Interviewer: What is the target, and where on it does the binder sit?

Designer: It's shikimate kinase from Leptospiraceae, an enzyme that phosphorylates shikimate on the route to aromatic amino acids. The site has two characters. One part is greasy: the target's L31, L33, A37, L38, Y41 and M74. The other is strongly basic: its R22, K23 and K26, with R70 a further positive charge. The edge of a target strand, at V32, is also open to backbone pairing.

Interviewer: Here are the starting sequences.
Target, shikimate kinase: MSGTKTIALIGGRGAGKSKISRKLGKRLGRLVLSTDALIGYEAGGLTTASIVEREGWQGFRDREYNILARCATMPGIVLDCGGGMPVDLSDNGEEIFSERKAQLLREHTFVIYIKRNMDWLLSRGLADANRPGLSADYRALLERRLPWYERLADTVLEMDNLSVPQGVEWIVTRLANRA
Starting binder, a 68-residue minibinder: MRDFLNLIVKDDIDDEEVTFFARPDPDDPDYVRITVYFKGEYYTFRVRSKGRSMKEVFREAKAKFLKL

Here is the predicted structure of the unmutated complex.
């Protein structure tokens, strides 16, 4: 019984996951869900910042885990994962690799890391956040997280020098070769 | 049916993002209420969900929206 295993897209903010996920879903005839959108919707329409203000980052990571648990077992979807998907918190609030989310992804999904170079992520991620002057903090965050995306990934799509349609076709070809 | 409790589906129409929000219809358990957000505007209608998969419901929701 060949499953219609959920495809999970991971990577840094600005990597192009949202557009790639939608086009991939269309190409494969699959629904596309966004973990960050679902977290906010289930929290009553709250933004990430509002959730963090009320519940701390620990509360957001717990909501993220619960959404992943719900979505990862859905048959035949494309899951656009938030940039913090590999992230959990230590007892003192520092970012660590999330063993619990990694377990769900490994057991239920095929994980594709949508990879961009650091300069791309710094420029696109800061522009999207509309927070100029914070590049040093964001660079440190990316340096911490990028190895975790590699660790989670079943395969890596190098988007440098590819268009979105080319990236989608790369994914489709990769999935067909695994079948 | 708990299959449609607060789902959000992302899609494209002509390379523009469209978002489908689904929740149970408050008046009829055989339906879900669909809100579509597209190009800054919201549209609302119902889609029959009884006996249908999530994928079938959202496919019909998109088809219904495209006829508006």
């Amino acid at each position: 019984m060949s499953g219609t295993k959920t495809i999970a897209l991971i990577g840094g903010r600005g990597a192009g996951k949202s557009k790639i996920s939608r086009k991939l879903g269309k190409r494969l005839g699959r629904l596309v869900l966004s973990t960050d959108a679902l977290i906010g919707y289930e929290a009553g329409g709250l933004t990430t910042a509002s959730i963090v203000e009320r519940e701390g980052w620990q509360g957001f990571r717990d909501r993220e885990y619960n959404i992943l648990a719900r979505c990862a077992t859905m048959p035949g979807i494309v899951l656009d994962c938030g940039g913090g998907m590999p992230v959990d918190l230590s007892d003192n609030g520092e970012e660590i690799f999330s063993e619990r989310k990694a377990q769900l992804l490994r057991e239920h999904t095929f994980v594709i890391y949508i990879k961009r170079n650091m300069d791309w992520l710094l420029s696109r991620g800061l522009a999207d956040a509309n927070r100029p002057g914070l590049s040093a903090d964001y660079r440190a965050l990316l340096e911490r997280r990028l190895p975790w995306y590699e660790r989670l990934a079943d395969t890596v799509l190098e988007m440098d020098n590819l268009s979105v349609p080319q990236g989608v076709e790369w994914i489709v070809t990769r999935l067909a070769n695994r079948a | 049916m708990r299959d449609f409790l607060n789902l959000i589906v992302k899609d494209d129409i002509d390379d523009e993002e469209v978002t489908f929000f689904a929740r149970p219809d408050p008046d009829d358990p055989d339906y879900v209420r669909i809100t579509v957000y597209f190009k800054g505007e919201y549209y609302t209608f119902r889609v029959r969900s009884k006996g249908r998969s999530m994928k079938e419901v959202f496919r019909e929701a998109k088809a219904k929206f495209l006829k508006l």

Designer: In the starting model, the binder's first strand pairs with the target's V32 through K10. Binder acids D12, D15 and E17 face the basic patch, while I8, F21, M54 and F58 cover greasy ground. Keep in mind that the poses and the binding effects are all estimates from modeled structures, and no experiment has tested them.

Interviewer: First candidate: R23L. The binder's R23 is on strand 2, only grazing the target's Y41. Is R23L something I'd regret ordering, going by predicted binding?

Designer: Very probably; predicted binding gets far worse, so the baseline stays as it is. The model no longer settles on a reliable pose, so there are no new contacts to read. The edit swaps a charged side chain for a greasy one, which may matter more to the binder itself than to its light touch on Y41.

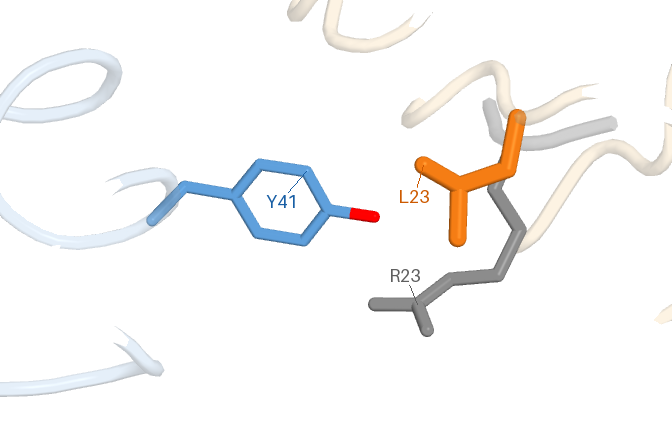
R23L on the binder, with the old side chain in gray, the new one in orange and the target's Y41 in blue. Each close-up shows one of several predicted models, with close polar atoms joined by dashes; the text goes by what most predictions agree on, which may be fewer bonds.

Interviewer: Next, K10R. The binder's K10, mid-strand 1, lies against the target's R22, V32 and S34, and its backbone pairs with V32. Real talk: is K10R bad news for predicted binding?

Designer: Yes, predicted binding suffers badly, and the baseline holds. Again the pose is too uncertain to interpret. Both side chains are positive, so charge alone can't explain it; arginine's larger head group may be hard to fit here.

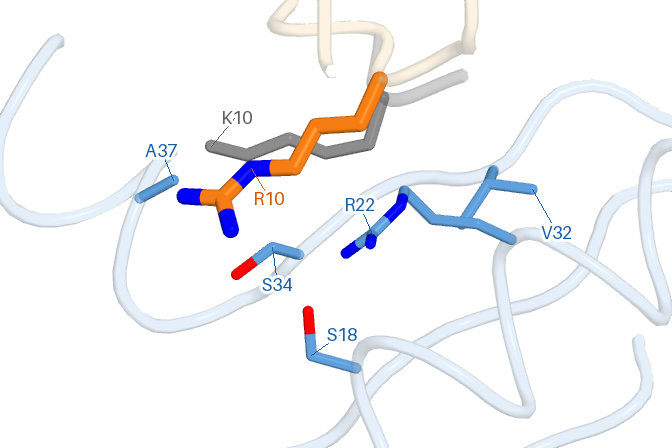
K10R on the binder, near the target's S18, R22, V32, S34 and A37.

Interviewer: Now N6I. The binder's N6 is in the loop before strand 1, resting on the target's Y41. Is predicted binding lost with N6I?

Designer: Yes, it declines steeply, and N6 stays. No dependable pose comes back. Isoleucine is greasy where asparagine is polar, and this loop probably prefers the polar side chain.

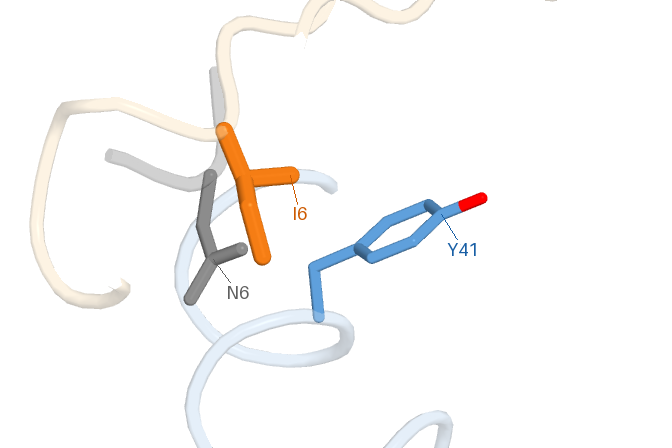
N6I on the binder, beside the target's Y41.

Interviewer: Then L7Y. The binder's L7 opens strand 1 and makes only slight contact with the target's L38, Y41, R70 and M74. Weaker or stronger, by prediction: the binder with L7Y?

Designer: Much weaker, so the baseline is unchanged. The model can't place this candidate with confidence. Tyrosine is bulkier than leucine and adds a polar hydroxyl, either of which could be unwelcome in a mostly greasy setting.

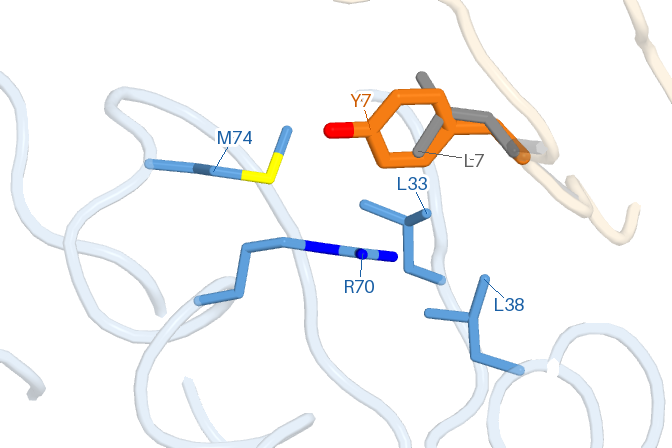
L7Y on the binder, near the target's L33, L38, R70 and M74.

Interviewer: Over to the helix: F58Y. The binder's F58 presses against the target's L31. Is F58Y something I'd regret ordering, on predicted binding?

Designer: Probably; predicted binding gets worse, though the drop is smaller than the ones so far. F58 stays. The interface isn't modeled reliably, so its contacts can't be compared. The ring is kept and a hydroxyl added, so the likely problem is a polar group beside a greasy leucine.

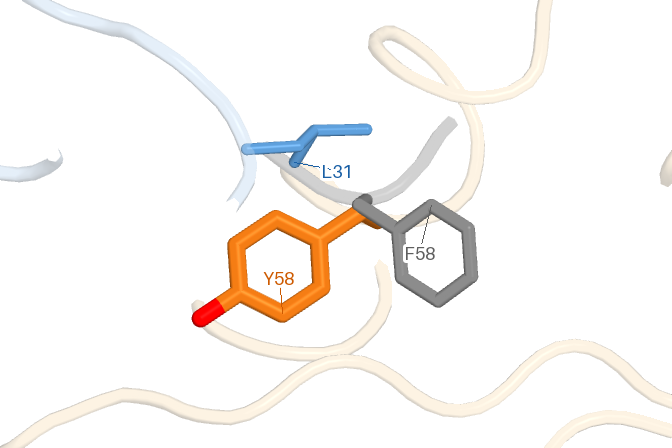
F58Y on the binder's helix, facing the target's L31.

Interviewer: E17V next. The binder's E17, on strand 2, lies along the target's R22 and forms a salt bridge with it. Real talk: is E17V bad news for predicted binding?

Designer: Yes, predicted binding suffers heavily, and E17 is kept. The pose falls apart in the model. Valine has no charge to offer the target's arginine, so the lost salt bridge is the natural suspect.

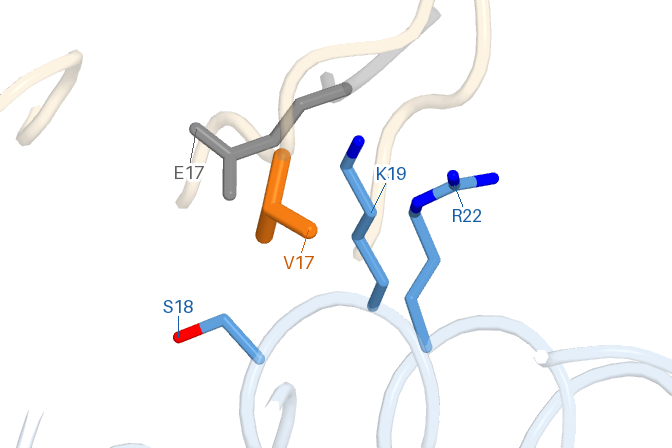
E17V on the binder, near the target's S18, K19 and R22.

Interviewer: A22S is a tiny edit. The binder's A22, on strand 2, just brushes the target's Y41. Is predicted binding lost with A22S?

Designer: No, it's gained, and plainly so. A22S joins the baseline. The backbone at S22 now hydrogen-bonds to the target's Y41, while N6 gives up its own packing there. That new bond may be what helps, though the serine side chain isn't the part making it.

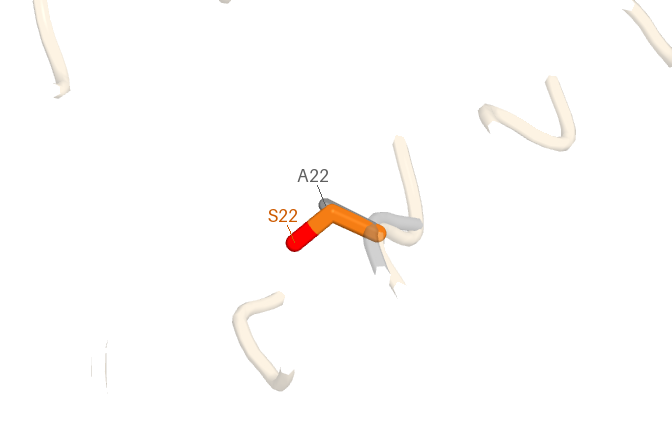
A22S on the binder, with no target residue close enough to be drawn.

Interviewer: With A22S in place, D12Y. The binder's D12, on strand 1, sits on the target's R22 and forms a salt bridge with it. Weaker or stronger, by prediction: the binder with D12Y?

Designer: Much weaker; the baseline keeps D12. No trustworthy pose emerges. Tyrosine is large and uncharged, so it can't replace the acid's attraction to a basic patch.

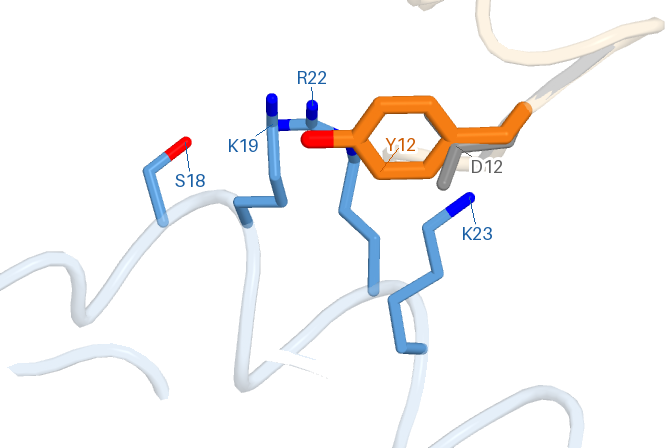
D12Y laid onto the earlier design's pose, near the target's S18, K19, R22 and K23.

Interviewer: M54V, back on the helix. The binder's M54 packs against the target's L31 and M74. Is M54V something I'd regret ordering, on predicted binding?

Designer: Not really; predicted binding is about unchanged, and M54 remains in the baseline. V54 still reaches the target's L31 but loses M74, as you might expect from a shorter side chain. The contact with M74 seems to be worth little.

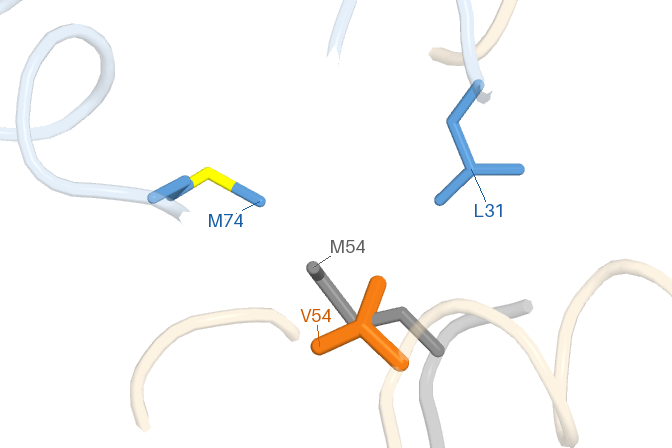
M54V on the binder's helix, near the target's L31 and M74.

Interviewer: K10 again, this time with its charge reversed: K10E. The lysine still touches the target's R22, V32 and S34, with its backbone paired to V32. Real talk: is K10E bad news for predicted binding?

Designer: Yes, predicted binding suffers, so K10 stays. This pose is readable: E10 keeps R22, V32 and the backbone pairing, loses S34, and N6 settles back onto the target's Y41. An acid near an arginine sounds favorable, so the contacts don't really explain the drop.

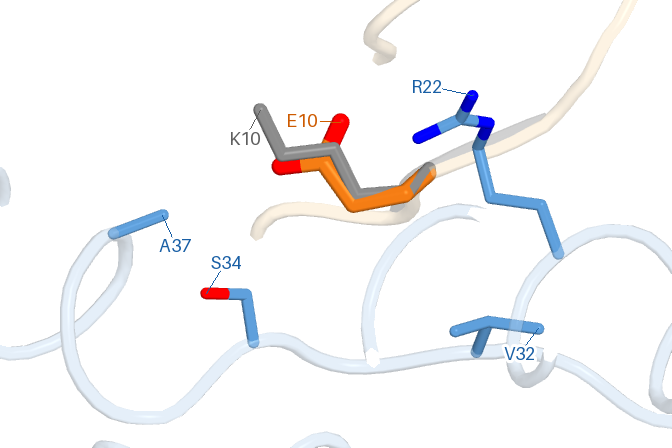
K10E on the binder, near the target's R22, V32, S34 and A37.

Interviewer: F58I now. The binder's F58 is still packed on the target's L31. Is predicted binding lost with F58I?

Designer: Yes, it declines sharply, and F58 is retained. The model finds no convincing pose. Isoleucine is greasy but has no ring, so greasiness alone doesn't seem to be enough; the flat aromatic face probably matters too.

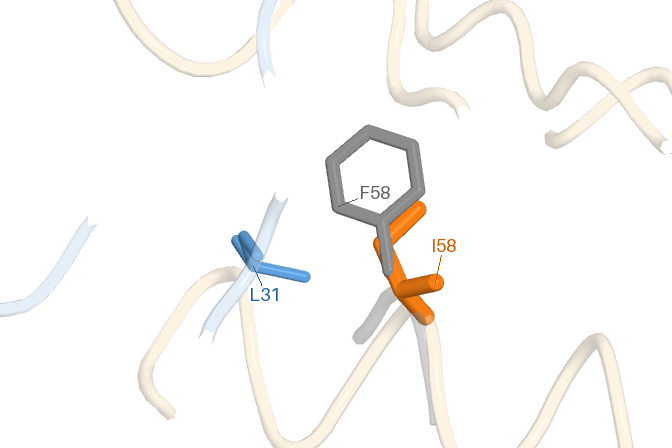
F58I on the binder's helix, facing the target's L31.

Interviewer: K10R returns, now on a baseline that carries A22S. K10's contacts are as before: the target's R22, V32 and S34, plus the backbone pairing. Weaker or stronger, by prediction: the binder with K10R?

Designer: Much weaker, as on the starting design, and the baseline stands. The pose is unreliable once more. A22S doesn't rescue the arginine, which fits the idea that its size is the trouble.

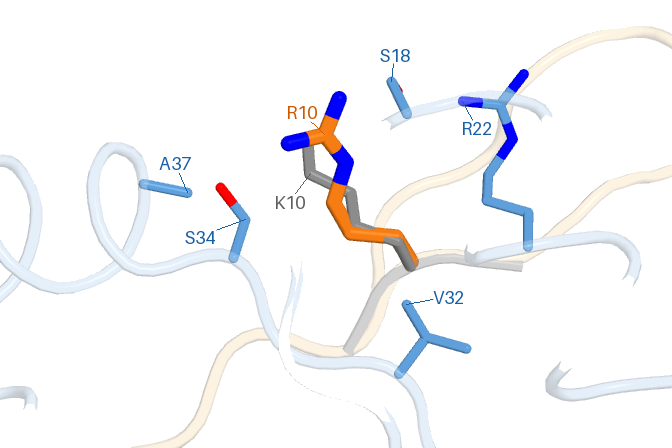
K10R on the baseline with A22S, near the target's S18, R22, V32, S34 and A37.

Interviewer: D11M takes an acid away. The binder's D11, on strand 1 between K10 and D12, scarcely reaches the target's R22. Is D11M something I'd regret ordering, on predicted binding?

Designer: No, it plainly improves predicted binding, and the baseline now carries A22S+D11M. M11 itself still makes only faint contact with R22. Around it, D12 moves onto the target's K26 and drops its salt bridge with R22, and K10 loses its packing on V32. That's a mixed ledger, so the contacts don't account for the gain.

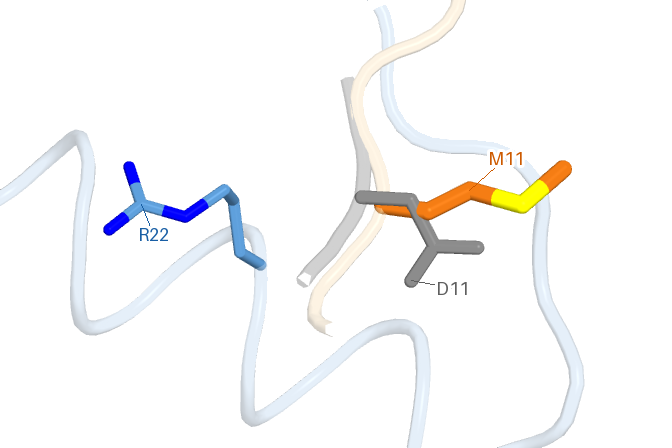
D11M on the binder, near the target's R22.

Interviewer: E17I, then. The binder's E17 still has its salt bridge to the target's R22. Real talk: is E17I bad news for predicted binding?

Designer: Yes, predicted binding suffers greatly, and E17 stays put. There's no pose worth reading. Like valine, isoleucine is uncharged, so both results fit a need for negative charge opposite R22.

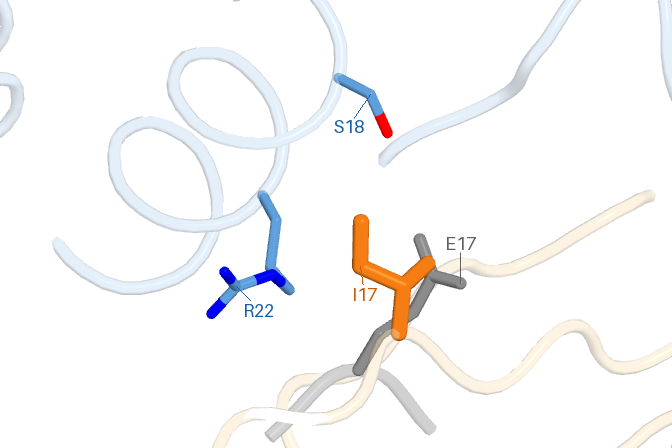
E17I on the binder, near the target's S18 and R22.

Interviewer: L7R next. The binder's L7 remains in slight contact with the target's L38, Y41, R70 and M74. Is predicted binding lost with L7R?

Designer: Yes, and by a wide margin; L7 is kept. The model is unsure where this candidate sits. Arginine brings a positive charge close to the target's own R70, and like tyrosine it is larger and more polar than leucine.

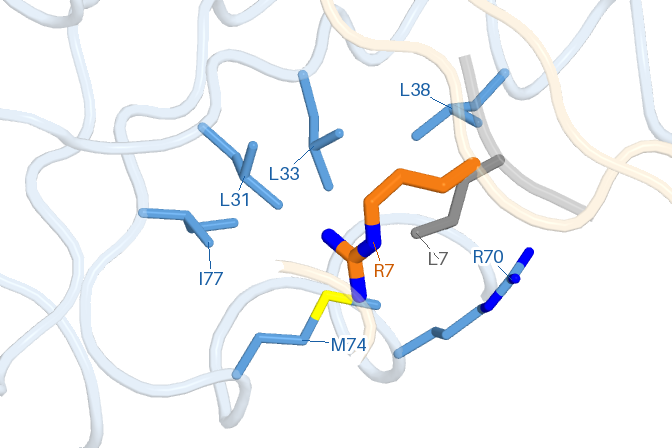
L7R laid onto the earlier design's pose, near the target's L31, L33, L38, R70, M74 and I77.

Interviewer: I8V trims one carbon. The binder's I8, on strand 1, packs on the target's A37, L38 and Y41. Weaker or stronger, by prediction: the binder with I8V?

Designer: Stronger, plainly, so the baseline becomes A22S+D11M+I8V. V8 touches the same three target residues. Valine is just as greasy and slightly smaller, so a neater fit is possible, but the contact list can't show it.

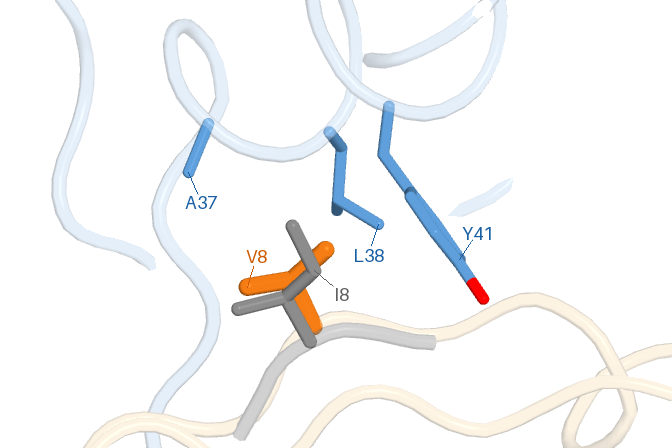
I8V on the binder, near the target's A37, L38 and Y41.

Interviewer: F21Y. The binder's F21, on strand 2, packs on the target's Y41. Is F21Y something I'd regret ordering, on predicted binding?

Designer: Not really; predicted binding is about the same, and F21 stays in the baseline. Y21 also packs on Y41. Both side chains are aromatic, and the extra hydroxyl seems neither to help nor to hurt.

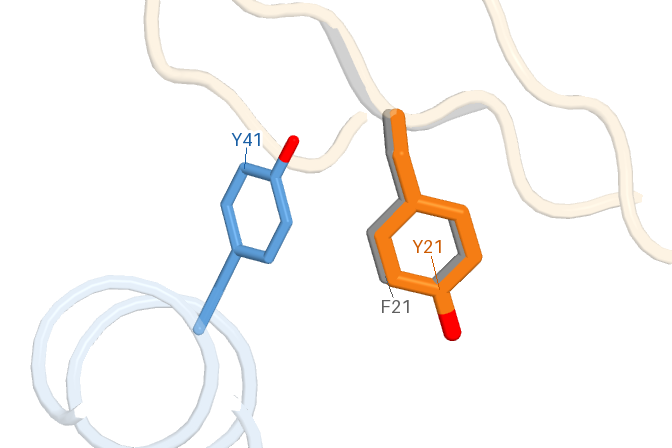
F21Y on the binder, beside the target's Y41.

Interviewer: And K10E on this newer baseline, where K10 packs on the target's R22 and its backbone pairs with V32. Real talk: is K10E bad news for predicted binding?

Designer: Yes, predicted binding suffers severely, and K10 remains. Oddly, E10 packs on more of the target, adding V32 and S34 to R22 and keeping the backbone pairing, while N6 reaches the target's E42. More contacts and a worse prediction: the contacts don't explain this one.

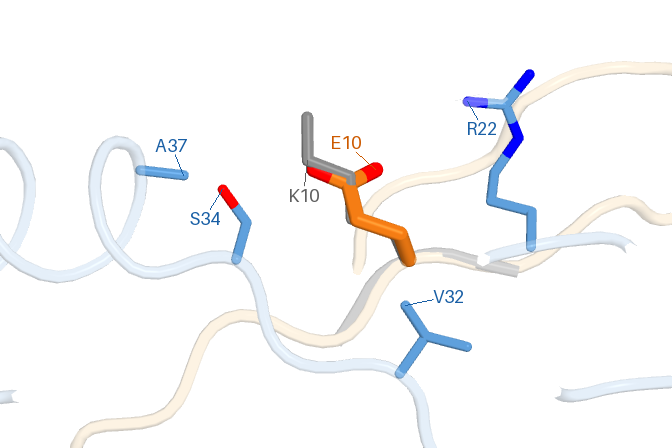
K10E on the later baseline, near the target's R22, V32, S34 and A37.

Interviewer: So which design finishes on top?

Designer: The baseline with A22S+D11M+I8V, which is predicted to bind far better than the starting design.
Final binder: MRDFLNLVVKMDIDDEEVTFFSRPDPDDPDYVRITVYFKGEYYTFRVRSKGRSMKEVFREAKAKFLKL

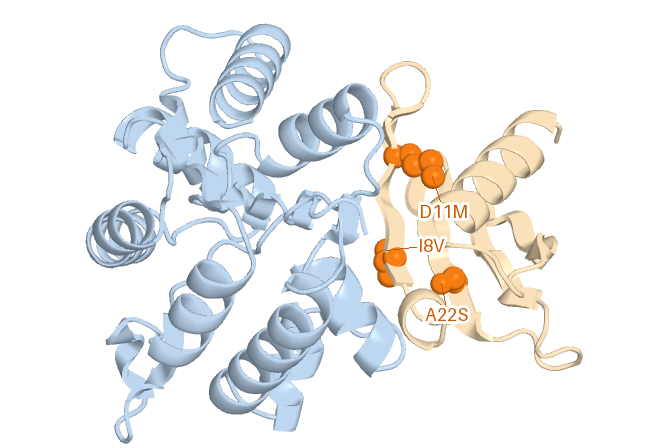
The whole final complex, with the target in pale blue, the binder in pale orange and the side chains that differ from the start as orange spheres.

Interviewer: What does this target want from a binder?

Designer: Facing the basic patch, the predictions favor acids. E17 pairs with the target's R22, and neither valine nor isoleucine can stand in for it. D12 reaches K23 and K26 in the final model, and tyrosine fails there. D15 also bridges to K23, but no edit tests it.

Interviewer: So should every residue near that patch be an acid?

Designer: No. D11 barely touches the target, and methionine is predicted to do better there. At position 10 the predictions favor lysine over both arginine and glutamate, for reasons the contacts leave open.

Interviewer: And on the greasy side?

Designer: Match the shape as well as the greasiness. Position 58 favors phenylalanine against the target's L31: avoid adding a hydroxyl or losing the ring. Position 8 favors valine over isoleucine, and position 7 favors leucine over anything large and polar. Positions 21 and 54 are more forgiving, at least for the one swap tried at each.

Interviewer: What about the edges?

Designer: Keep N6 polar and R23 charged, though each rests on a single failed edit. Serine at 22 is favored, perhaps through the backbone bond to the target's Y41. And keep strand 1 paired with V32, but don't count on that alone: both K10E candidates preserve the pairing and still lose predicted binding.